The target is the GSKIP domain-containing protein from the yeast Ogataea, considered here as this chain: MDQYYELQQVTREYDEGSFFSKIEVDKNELQIDLTTLECEHYIVKVCENGWYTNTSTQYFPTFESLANHISPRFQQQWLIRVNEKLHAI

The starting binder, and the first reference, is a nanobody, numbered sequentially along the chain shown: EVQLVESGGGLVQAGESLRLSCAASGSSISDLVVGWYRQPPGKQREGVAAIFNDAMTRYAESVKGRFAISKANAKNTVYLQMNSLRPEDTAVYYCKVDRVFTSYWGQGTQVTVSS

Every structure and every binding outcome described below is computed, and none has been measured in an experiment.

The first candidate carries M56Y in CDR2 with V100I and T102S in CDR3. In the reference, Met56 sits against the target's Leu86. Val100 fills a pocket lined by Glu13, Tyr14, Phe19, Trp78 and Arg81, while its backbone hydrogen-bonds to Glu13 and Lys85. Thr102 hydrogen-bonds to Glu13 through both side chain and backbone. For the variant M56Y/V100I/T102S, the predicted affinity shows a loss, and the reference stands. Ser102 keeps both bonds and Ile100 most of its contacts, but Tyr56 only grazes Leu86. The bulkier tyrosine perhaps fits less well there, though the three changes are not separated.

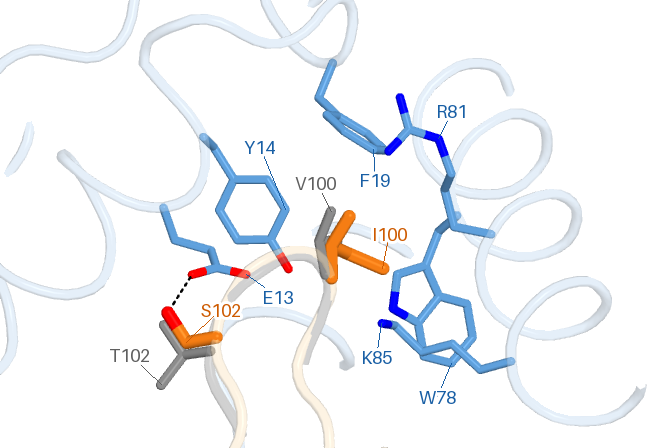
Close-up of V100I and T102S, with the old side chains in gray, the new ones in orange and the target's residues, among them Glu13, Phe19 and Lys85, in blue. The close-ups each come from a single predicted structure, whose polar contacts are dashed; the text follows the consensus of the predictions, so the two can differ.

The next candidate combines R99G and V100I, neighbors in CDR3. Arg99 forms a salt bridge with the target's Glu64 and lies against Glu13; Val100 occupies the pocket already described. The R99G/V100I pair is predicted to compromise affinity severely, so the reference is unchanged. The model finds no placement it trusts, leaving no new contacts to read. Glycine has no charge to offer Glu64, which probably contributes.

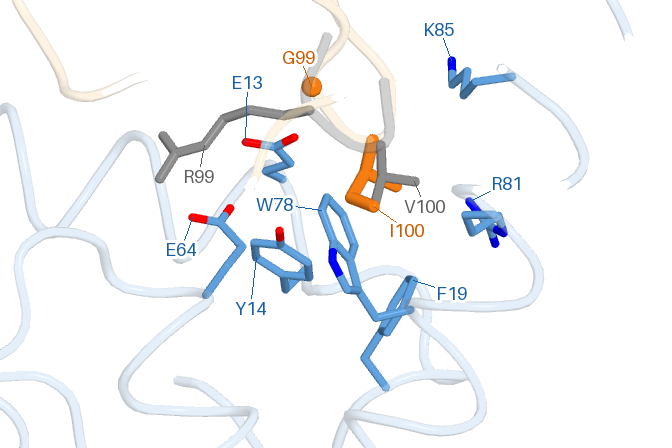
Close-up of R99G and V100I, with the target's Glu13, Glu64 and Lys85 among the residues drawn.

S27D, V100I and T102N come together in the third candidate. Ser27, in CDR1, is only marginally in contact with the target's Pro61 and Thr62, whereas Val100 and Thr102 make the CDR3 contacts given above. Following these changes, the binder is predicted to bind the target less tightly, and the reference is retained. Asp27 has no steady partner. Asn102 keeps a side-chain bond to Glu13 but loses the backbone one, and Ile100 loses its backbone bond to Lys85. This weaker bonding along CDR3 is a plausible cause.

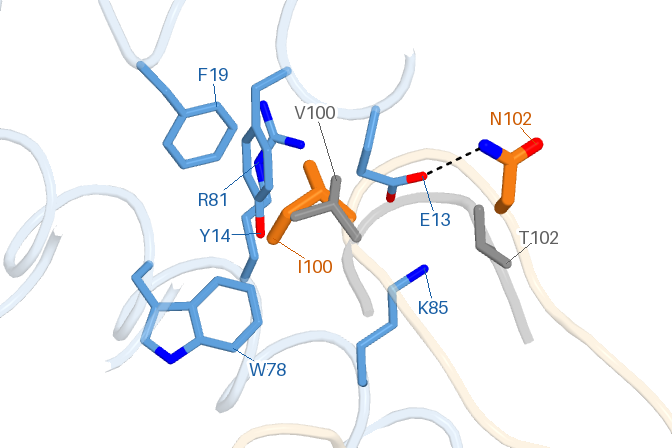
Close-up of V100I and T102N, with the target's Glu13, Tyr14 and Lys85 among the residues drawn.

In another candidate, F52P alters CDR2 and D98Q alters CDR3. Phe52 rests on the target's Val82, and Asp98 lies against Lys85. For F52P with D98Q, predicted binding is much lower, and the reference remains in place. No reliable pose emerges. Proline removes an aromatic surface and stiffens the loop, while glutamine gives up the negative charge beside Lys85; either could matter.

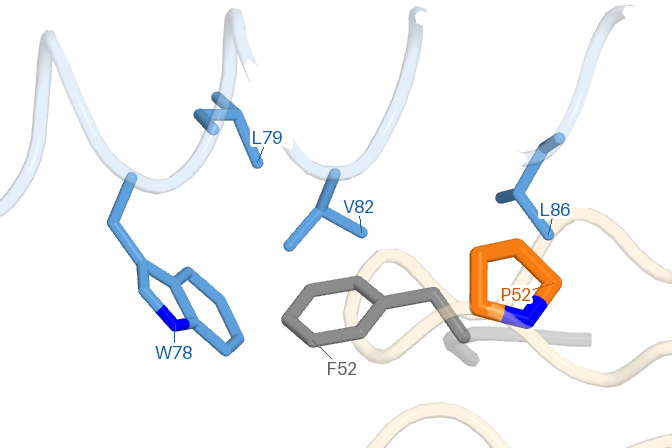
Close-up of F52P, with the target's Trp78, Leu79, Val82 and Leu86.

The following candidate brings N53S and R58N in CDR2 and F101I in CDR3. Asn53 has no steady contact with the target. Arg58 lies along Leu86 and His87 and hydrogen-bonds to His87; Phe101 touches Glu13 and Glu16, with a backbone bond to Glu13. Relative to the reference, the trio seems, in the model, to favor complex formation with the target, and all three changes are carried forward in a new reference. Asn58 now hydrogen-bonds through its side chain to the backbone of Leu86 and meets Ile89, while Ile101 keeps its backbone bond. Ala50 and Phe52 also reach Leu86. The compact, polar Asn58 may allow this closer approach, but the trio is not dissected.

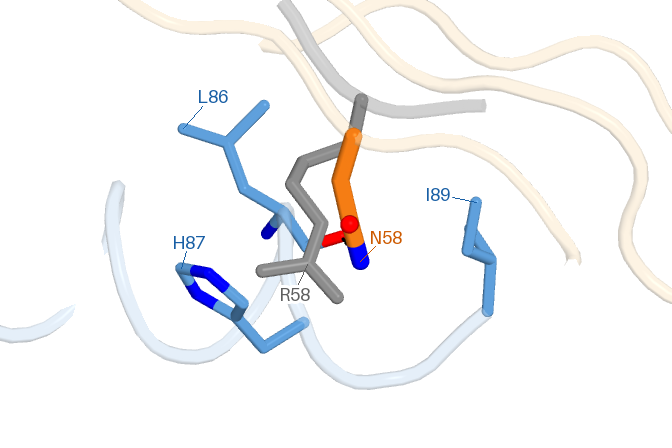
Close-up of R58N, with the target's Leu86, His87 and Ile89.

On this new reference, S27D is paired with F52R. Ser27 still grazes Pro61 and Thr62, and Phe52 now covers the target's Trp78, Val82 and Leu86. Per the model, binding after S27D and F52R moves downward, and the reference is kept. Arg52 hydrogen-bonds to Asn83 and retains Leu86 but leaves Trp78 and Val82, and Asp27 comes near Glu6, which has the same charge. A charged side chain probably serves poorly on this largely apolar patch.

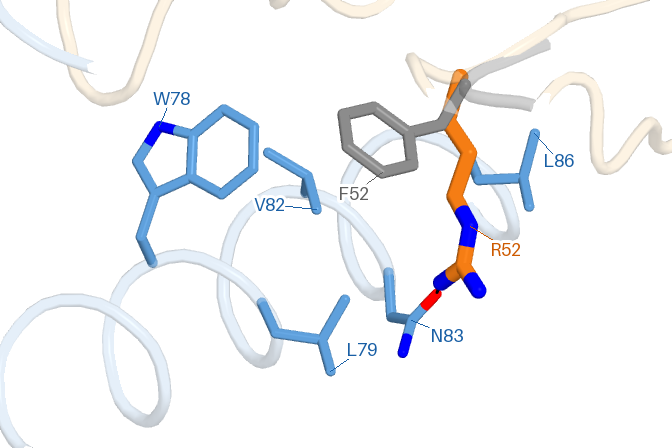
Close-up of F52R, with the target's Trp78, Val82, Asn83 and Leu86 among the residues drawn.

The next set is D31E in CDR1 with I51E and F52N in CDR2. Asp31 hydrogen-bonds to the target's Thr62 and touches Ser65 and Trp78; Ile51 merely brushes Leu86; Phe52 covers its apolar patch. For the variant D31E/I51E/F52N, the predicted affinity shows a loss, and the reference holds. The longer Glu31 turns to Asn68 and loses the bond to Thr62. Asn52 bonds to Asn83, keeping only Leu86 from the patch, and Glu51 gains nothing. As with arginine, polarity at position 52 seems to replace useful apolar contact.

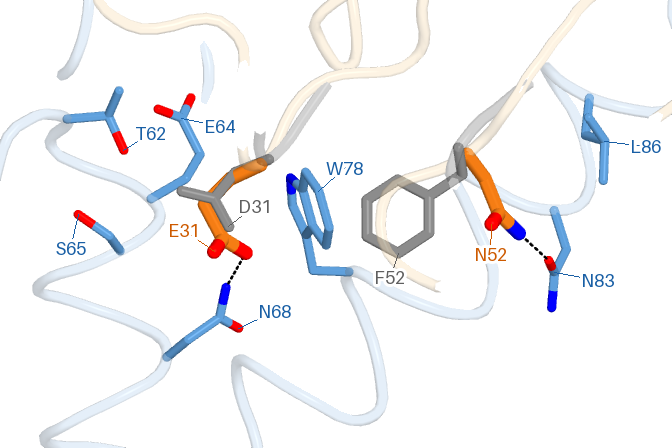
Close-up of D31E and F52N, with the target's Thr62, Asn68, Trp78 and Asn83 among the residues drawn.

L32F in CDR1 joins R99Y and V100G in CDR3. Leu32 is only lightly in contact with the target's Glu64 and Trp78, while Arg99 holds its salt bridge to Glu64 and Val100 its pocket. The L32F/R99Y/V100G combination is predicted to compromise affinity severely, leaving the reference as it was. The model offers no dependable pose. Tyrosine cannot replace arginine's positive charge, and glycine leaves the Val100 pocket without a side chain; both losses are likely contributors.

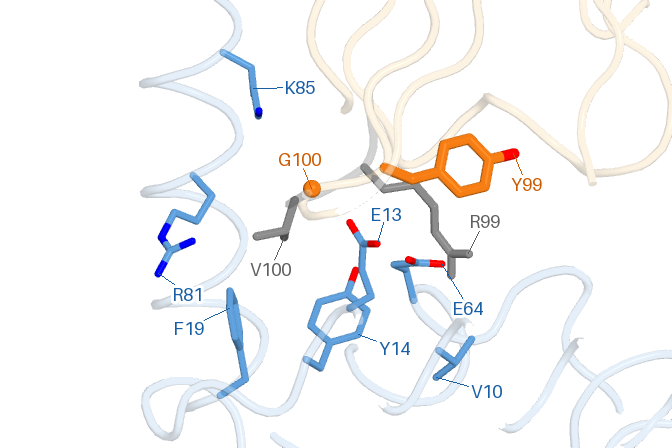
Close-up of R99Y and V100G, the variant laid onto the earlier design's pose, with the target's Glu13, Phe19 and Glu64 among the residues drawn.

S28A, I51V and F52V form a gentler set. Ser28, in CDR1, grazes Pro61 and Thr62; Ile51 grazes Leu86; Phe52 still covers Trp78, Val82 and Leu86. Following these changes, the binder is predicted to bind the target about as tightly as the reference, which is therefore not replaced. Ala28 settles on Pro61, and Val52 keeps only Val82, while Asn58 gains contact with Leu86 and His87. An apolar residue at 52, even a smaller one, appears tolerable in this company.

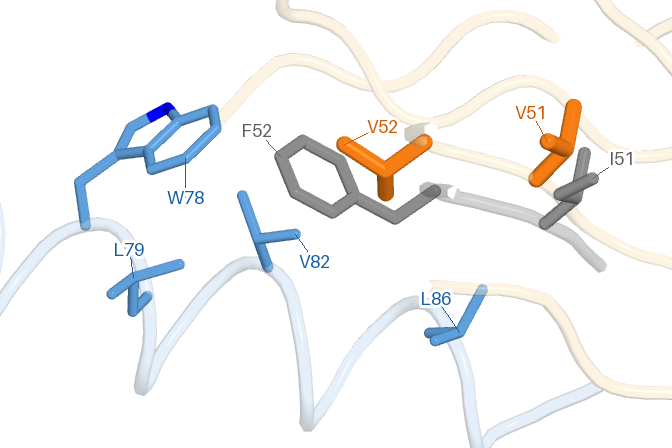
Close-up of I51V and F52V, with the target's Trp78, Leu79, Val82 and Leu86.

A50Y, F52W and Y59F all enlarge or adjust CDR2 and its flank. Ala50 sits against the target's Leu86 and Ile89, Phe52 covers its usual patch, and Tyr59 barely reaches Ile89. For A50Y, F52W and Y59F together, predicted binding is lower, and the reference persists. Tyr50 adds Lys85, but Trp52 exchanges Trp78 and Leu86 for Leu79. Elsewhere, Tyr37 loses Ile89 and Val100 loses Arg81. The added bulk may disturb the surrounding fit.

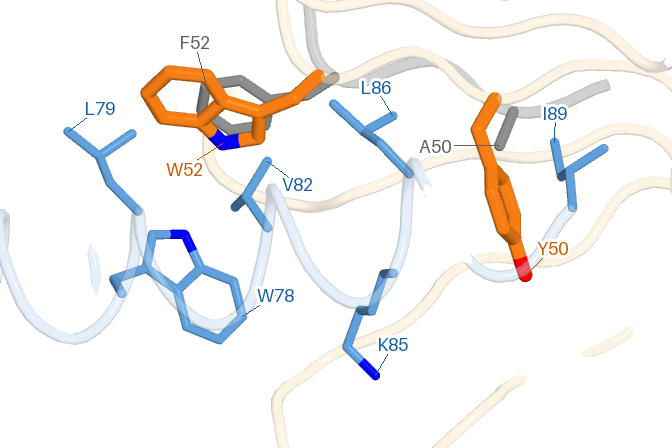
Close-up of A50Y and F52W, with the target's Trp78, Val82, Lys85 and Ile89 among the residues drawn.

V33W in CDR1 is tried with R99H and I101N in CDR3. Val33 lies against the target's Val82 and Lys85, Arg99 pairs with Glu64, and Ile101 touches Glu13 while bonding to it through the backbone. Relative to the reference, this set seems, in the model, to strongly disfavor complex formation with the target; the reference survives. Trp33 keeps only Val82, His99 loses the Glu64 salt bridge, and Asn101 keeps just its backbone bond. The missing charge pair is a likely factor, though not an isolated one.

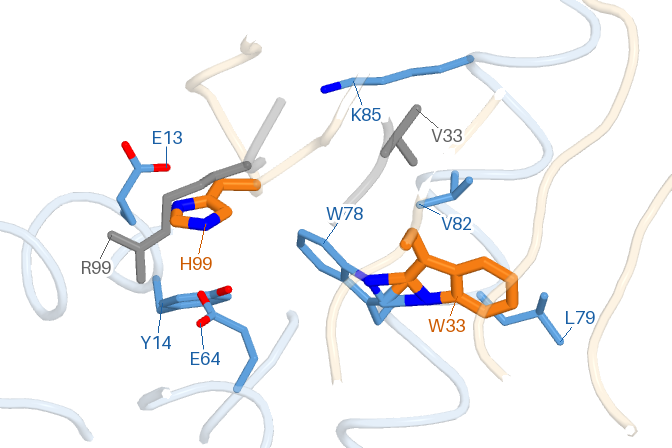
Close-up of V33W and R99H, with the target's Glu13, Glu64, Val82 and Lys85 among the residues drawn.

Another candidate contains V33N, Y59V and V100L. Val33 still meets Val82 and Lys85, Tyr59 still grazes Ile89, and Val100 fills its pocket. Per the model, binding after V33N, Y59V and V100L moves sharply downward, and the reference is untouched. No trustworthy pose results. Polar asparagine is probably a poor partner for Val82, but its share of the loss cannot be separated.

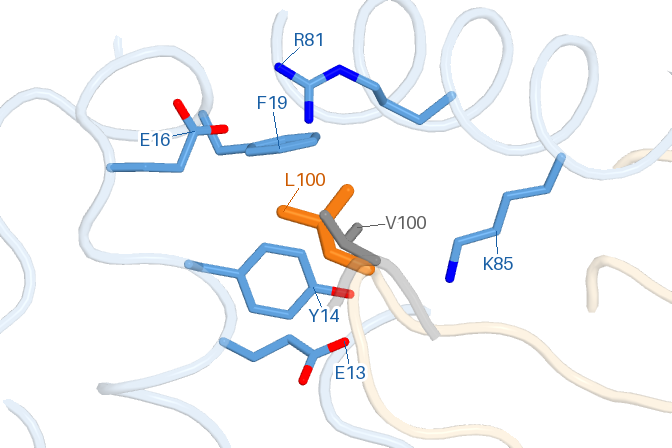
Close-up of V100L, with the target's Glu13, Tyr14, Phe19 and Lys85 among the residues drawn.

The next candidate makes two apolar exchanges, F52L and I101L. Phe52 covers Trp78, Val82 and Leu86; Ile101 touches Glu13 and holds its backbone bond. For the variant F52L/I101L, the predicted affinity shows a gain, and both changes enter the new reference. Leu52 keeps Trp78, and Leu101 reproduces the contacts of isoleucine. Nearby, Glu1 reaches Tyr5, Asp31 reaches Thr62 and Asn58 reaches Leu86. The smaller Leu52 may let its surroundings settle closer, but the direct contacts alone do not explain the gain.

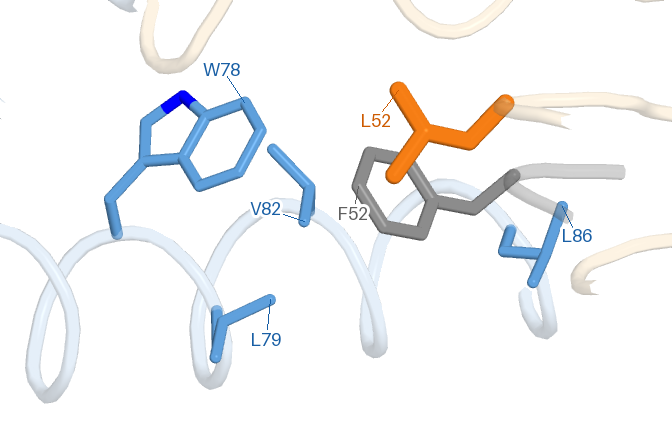
Close-up of F52L, with the target's Trp78, Leu79, Val82 and Leu86.

S30L, D98G and L101I follow. Ser30, in CDR1, just grazes the target's Pro61 and Thr62, Asp98 lies against Lys85, and Leu101 is the residue newly installed. The S30L/D98G/L101I combination is predicted to compromise affinity, so the reference stays. Leu30 settles on Pro61 and Ile101 keeps the contacts of leucine, but Gly98 touches nothing steadily. Losing the negative charge beside Lys85 is the likeliest explanation.

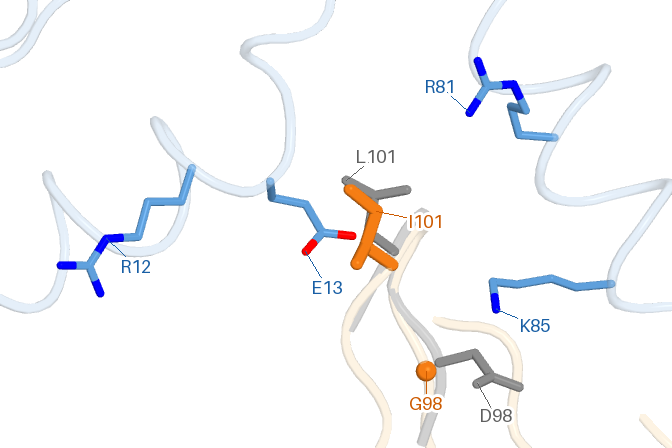
Close-up of D98G and L101I, with the target's Arg12, Glu13, Arg81 and Lys85.

S30R now appears with L101R and T102S. Ser30 has its slight contact with Pro61 and Thr62, Leu101 touches Glu13, and Thr102 bonds to Glu13 through side chain and backbone. Following these changes, the binder is predicted to bind the target more tightly, and all three are carried forward as the reference. Arg30 lies on Pro61, Ser102 preserves both bonds, and Arg101 keeps its backbone bond while forming a salt bridge with Asp15. That new pairing of opposite charges probably helps, although S30R may contribute too.

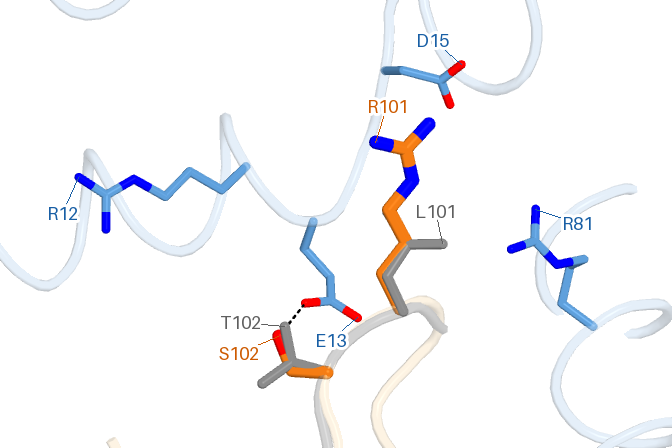
Close-up of L101R and T102S, with the target's Arg12, Glu13, Asp15 and Arg81.

L52G, R99L and R101Y are introduced together. Leu52 sits on the target's Trp78 and Val82, Arg99 pairs with Glu64, and Arg101 pairs with Asp15. For L52G, R99L and R101Y, predicted binding is much lower, and the reference is not displaced. The model reaches no convincing pose. Both arginine replacements are uncharged, so the loss of two salt bridges is a reasonable inference.

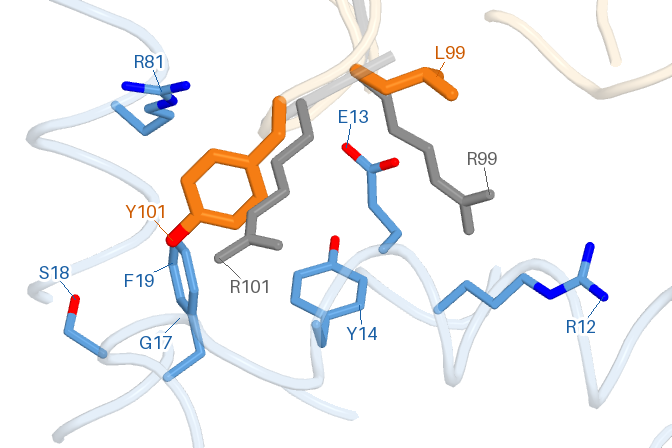
Close-up of R99L and R101Y, with the target's Arg12, Glu13, Tyr14 and Arg81 among the residues drawn.

The next candidate holds L52W, N58D and V100M. Leu52 covers Trp78 and Val82, Asn58 bonds to the backbone of Leu86 while touching His87 and Ile89, and Val100 fills its pocket. Relative to the reference, the trio seems, in the model, to strongly disfavor complex formation with the target, and it is set aside. Met100 keeps Val100's contacts and adds Trp78. Trp52, however, shifts to Leu79 and Val82, and Asp58 bonds to His87 instead of Leu86. The altered CDR2 contacts are the more likely source of the loss.

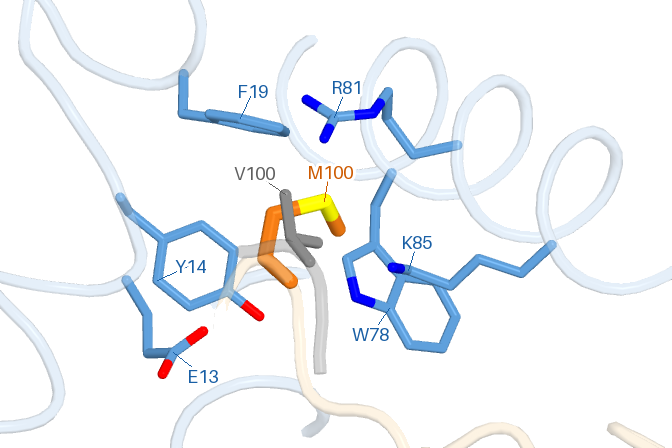
Close-up of V100M, with the target's Glu13, Phe19, Trp78 and Lys85 among the residues drawn.

G26V, at the start of CDR1, accompanies S102P. Gly26 barely meets the target's Glu6, whereas Ser102 makes its two kinds of bond to Glu13. Per the model, binding after G26V and S102P moves sharply downward, and the reference endures. The whole pose shifts: neither new residue has a steady contact, Arg30 leaves Pro61, and Val100 leaves Tyr14 and Phe19. Proline lacks serine's hydroxyl and constrains the backbone, which plausibly undoes the anchor at Glu13.

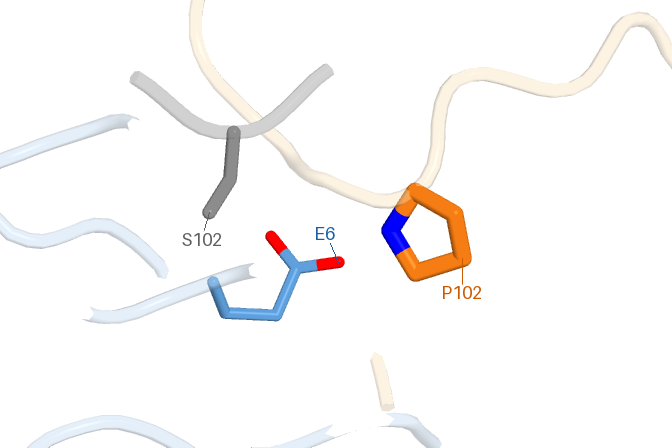
Close-up of S102P, the old binder laid onto the new pose, with the target's Glu6.

R30V, A50I and S102H make up the next candidate. Arg30 lies on Pro61, Ala50 on Leu86 and Ile89, and Ser102 bonds to Glu13. For the variant R30V/A50I/S102H, the predicted affinity shows a large loss, and the reference is retained. Val30 and Ile50 keep the contacts of their predecessors, and His102 keeps both bonds to Glu13 while adding Arg12. Val33 loses Leu86 and Asn58 loses Ile89, but these contacts do not clearly explain so large a drop.

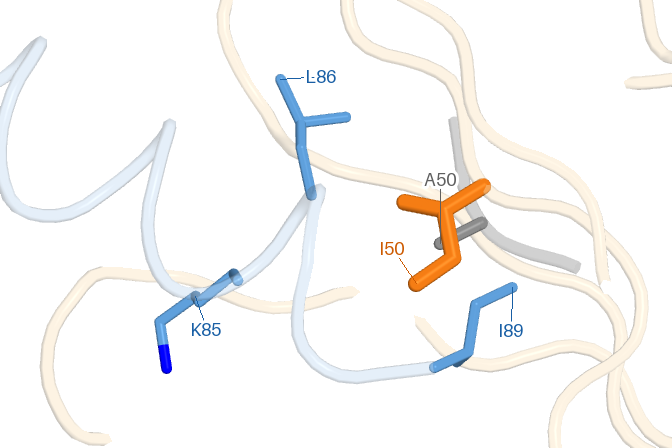
Close-up of A50I, with the target's Lys85, Leu86 and Ile89.

The overall best is thus the candidate that introduced S30R, L101R and T102S. It also carries F52L, N53S and R58N, and its predicted advantage over the starting design is large: EVQLVESGGGLVQAGESLRLSCAASGSSIRDLVVGWYRQPPGKQREGVAAILSDAMTNYAESVKGRFAISKANAKNTVYLQMNSLRPEDTAVYYCKVDRVRSSYWGQGTQVTVSS

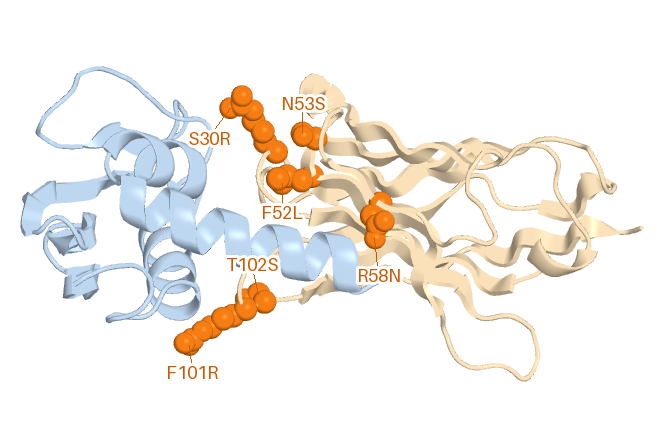
The whole final complex, with the target in pale blue, the binder in pale orange and the side chains that differ from the start as orange spheres.

Taken together, the predictions favor a binder whose CDR3 matches the target's charges around an apolar plug. Position 99 wants arginine, for Glu64: glycine, tyrosine, histidine and leucine all accompany large losses, though never alone. Position 100 favors valine, since isoleucine, leucine, methionine and glycine appear only in weaker candidates, again always in company. Position 101 accepts isoleucine or leucine, but arginine, which can pair with Asp15, belongs to the best design. Position 102 suits a small hydroxyl residue, serine or threonine, bonded to Glu13; proline is best avoided, and asparagine and histidine also fare poorly in combination. An aspartate at 98, beside Lys85, looks worth keeping.

In CDR2, position 52 calls for a mid-sized apolar side chain. Leucine serves best here and valine is tolerated, while arginine, asparagine, glycine, proline and tryptophan all coincide with losses. Asparagine at 58 suits the backbone of Leu86, alanine at 50 leaves room near Leu86 and Ile89, and methionine at 56 meets Leu86 better than tyrosine does. In CDR1, valine at 33 and aspartate at 31 are favored over the alternatives tried, and an added negative charge at 27 is best avoided. Arginine at 30 is part of the best design, but its own contribution remains unresolved. Because most changes arrive in groups, these preferences are guides for further design, not proven rules.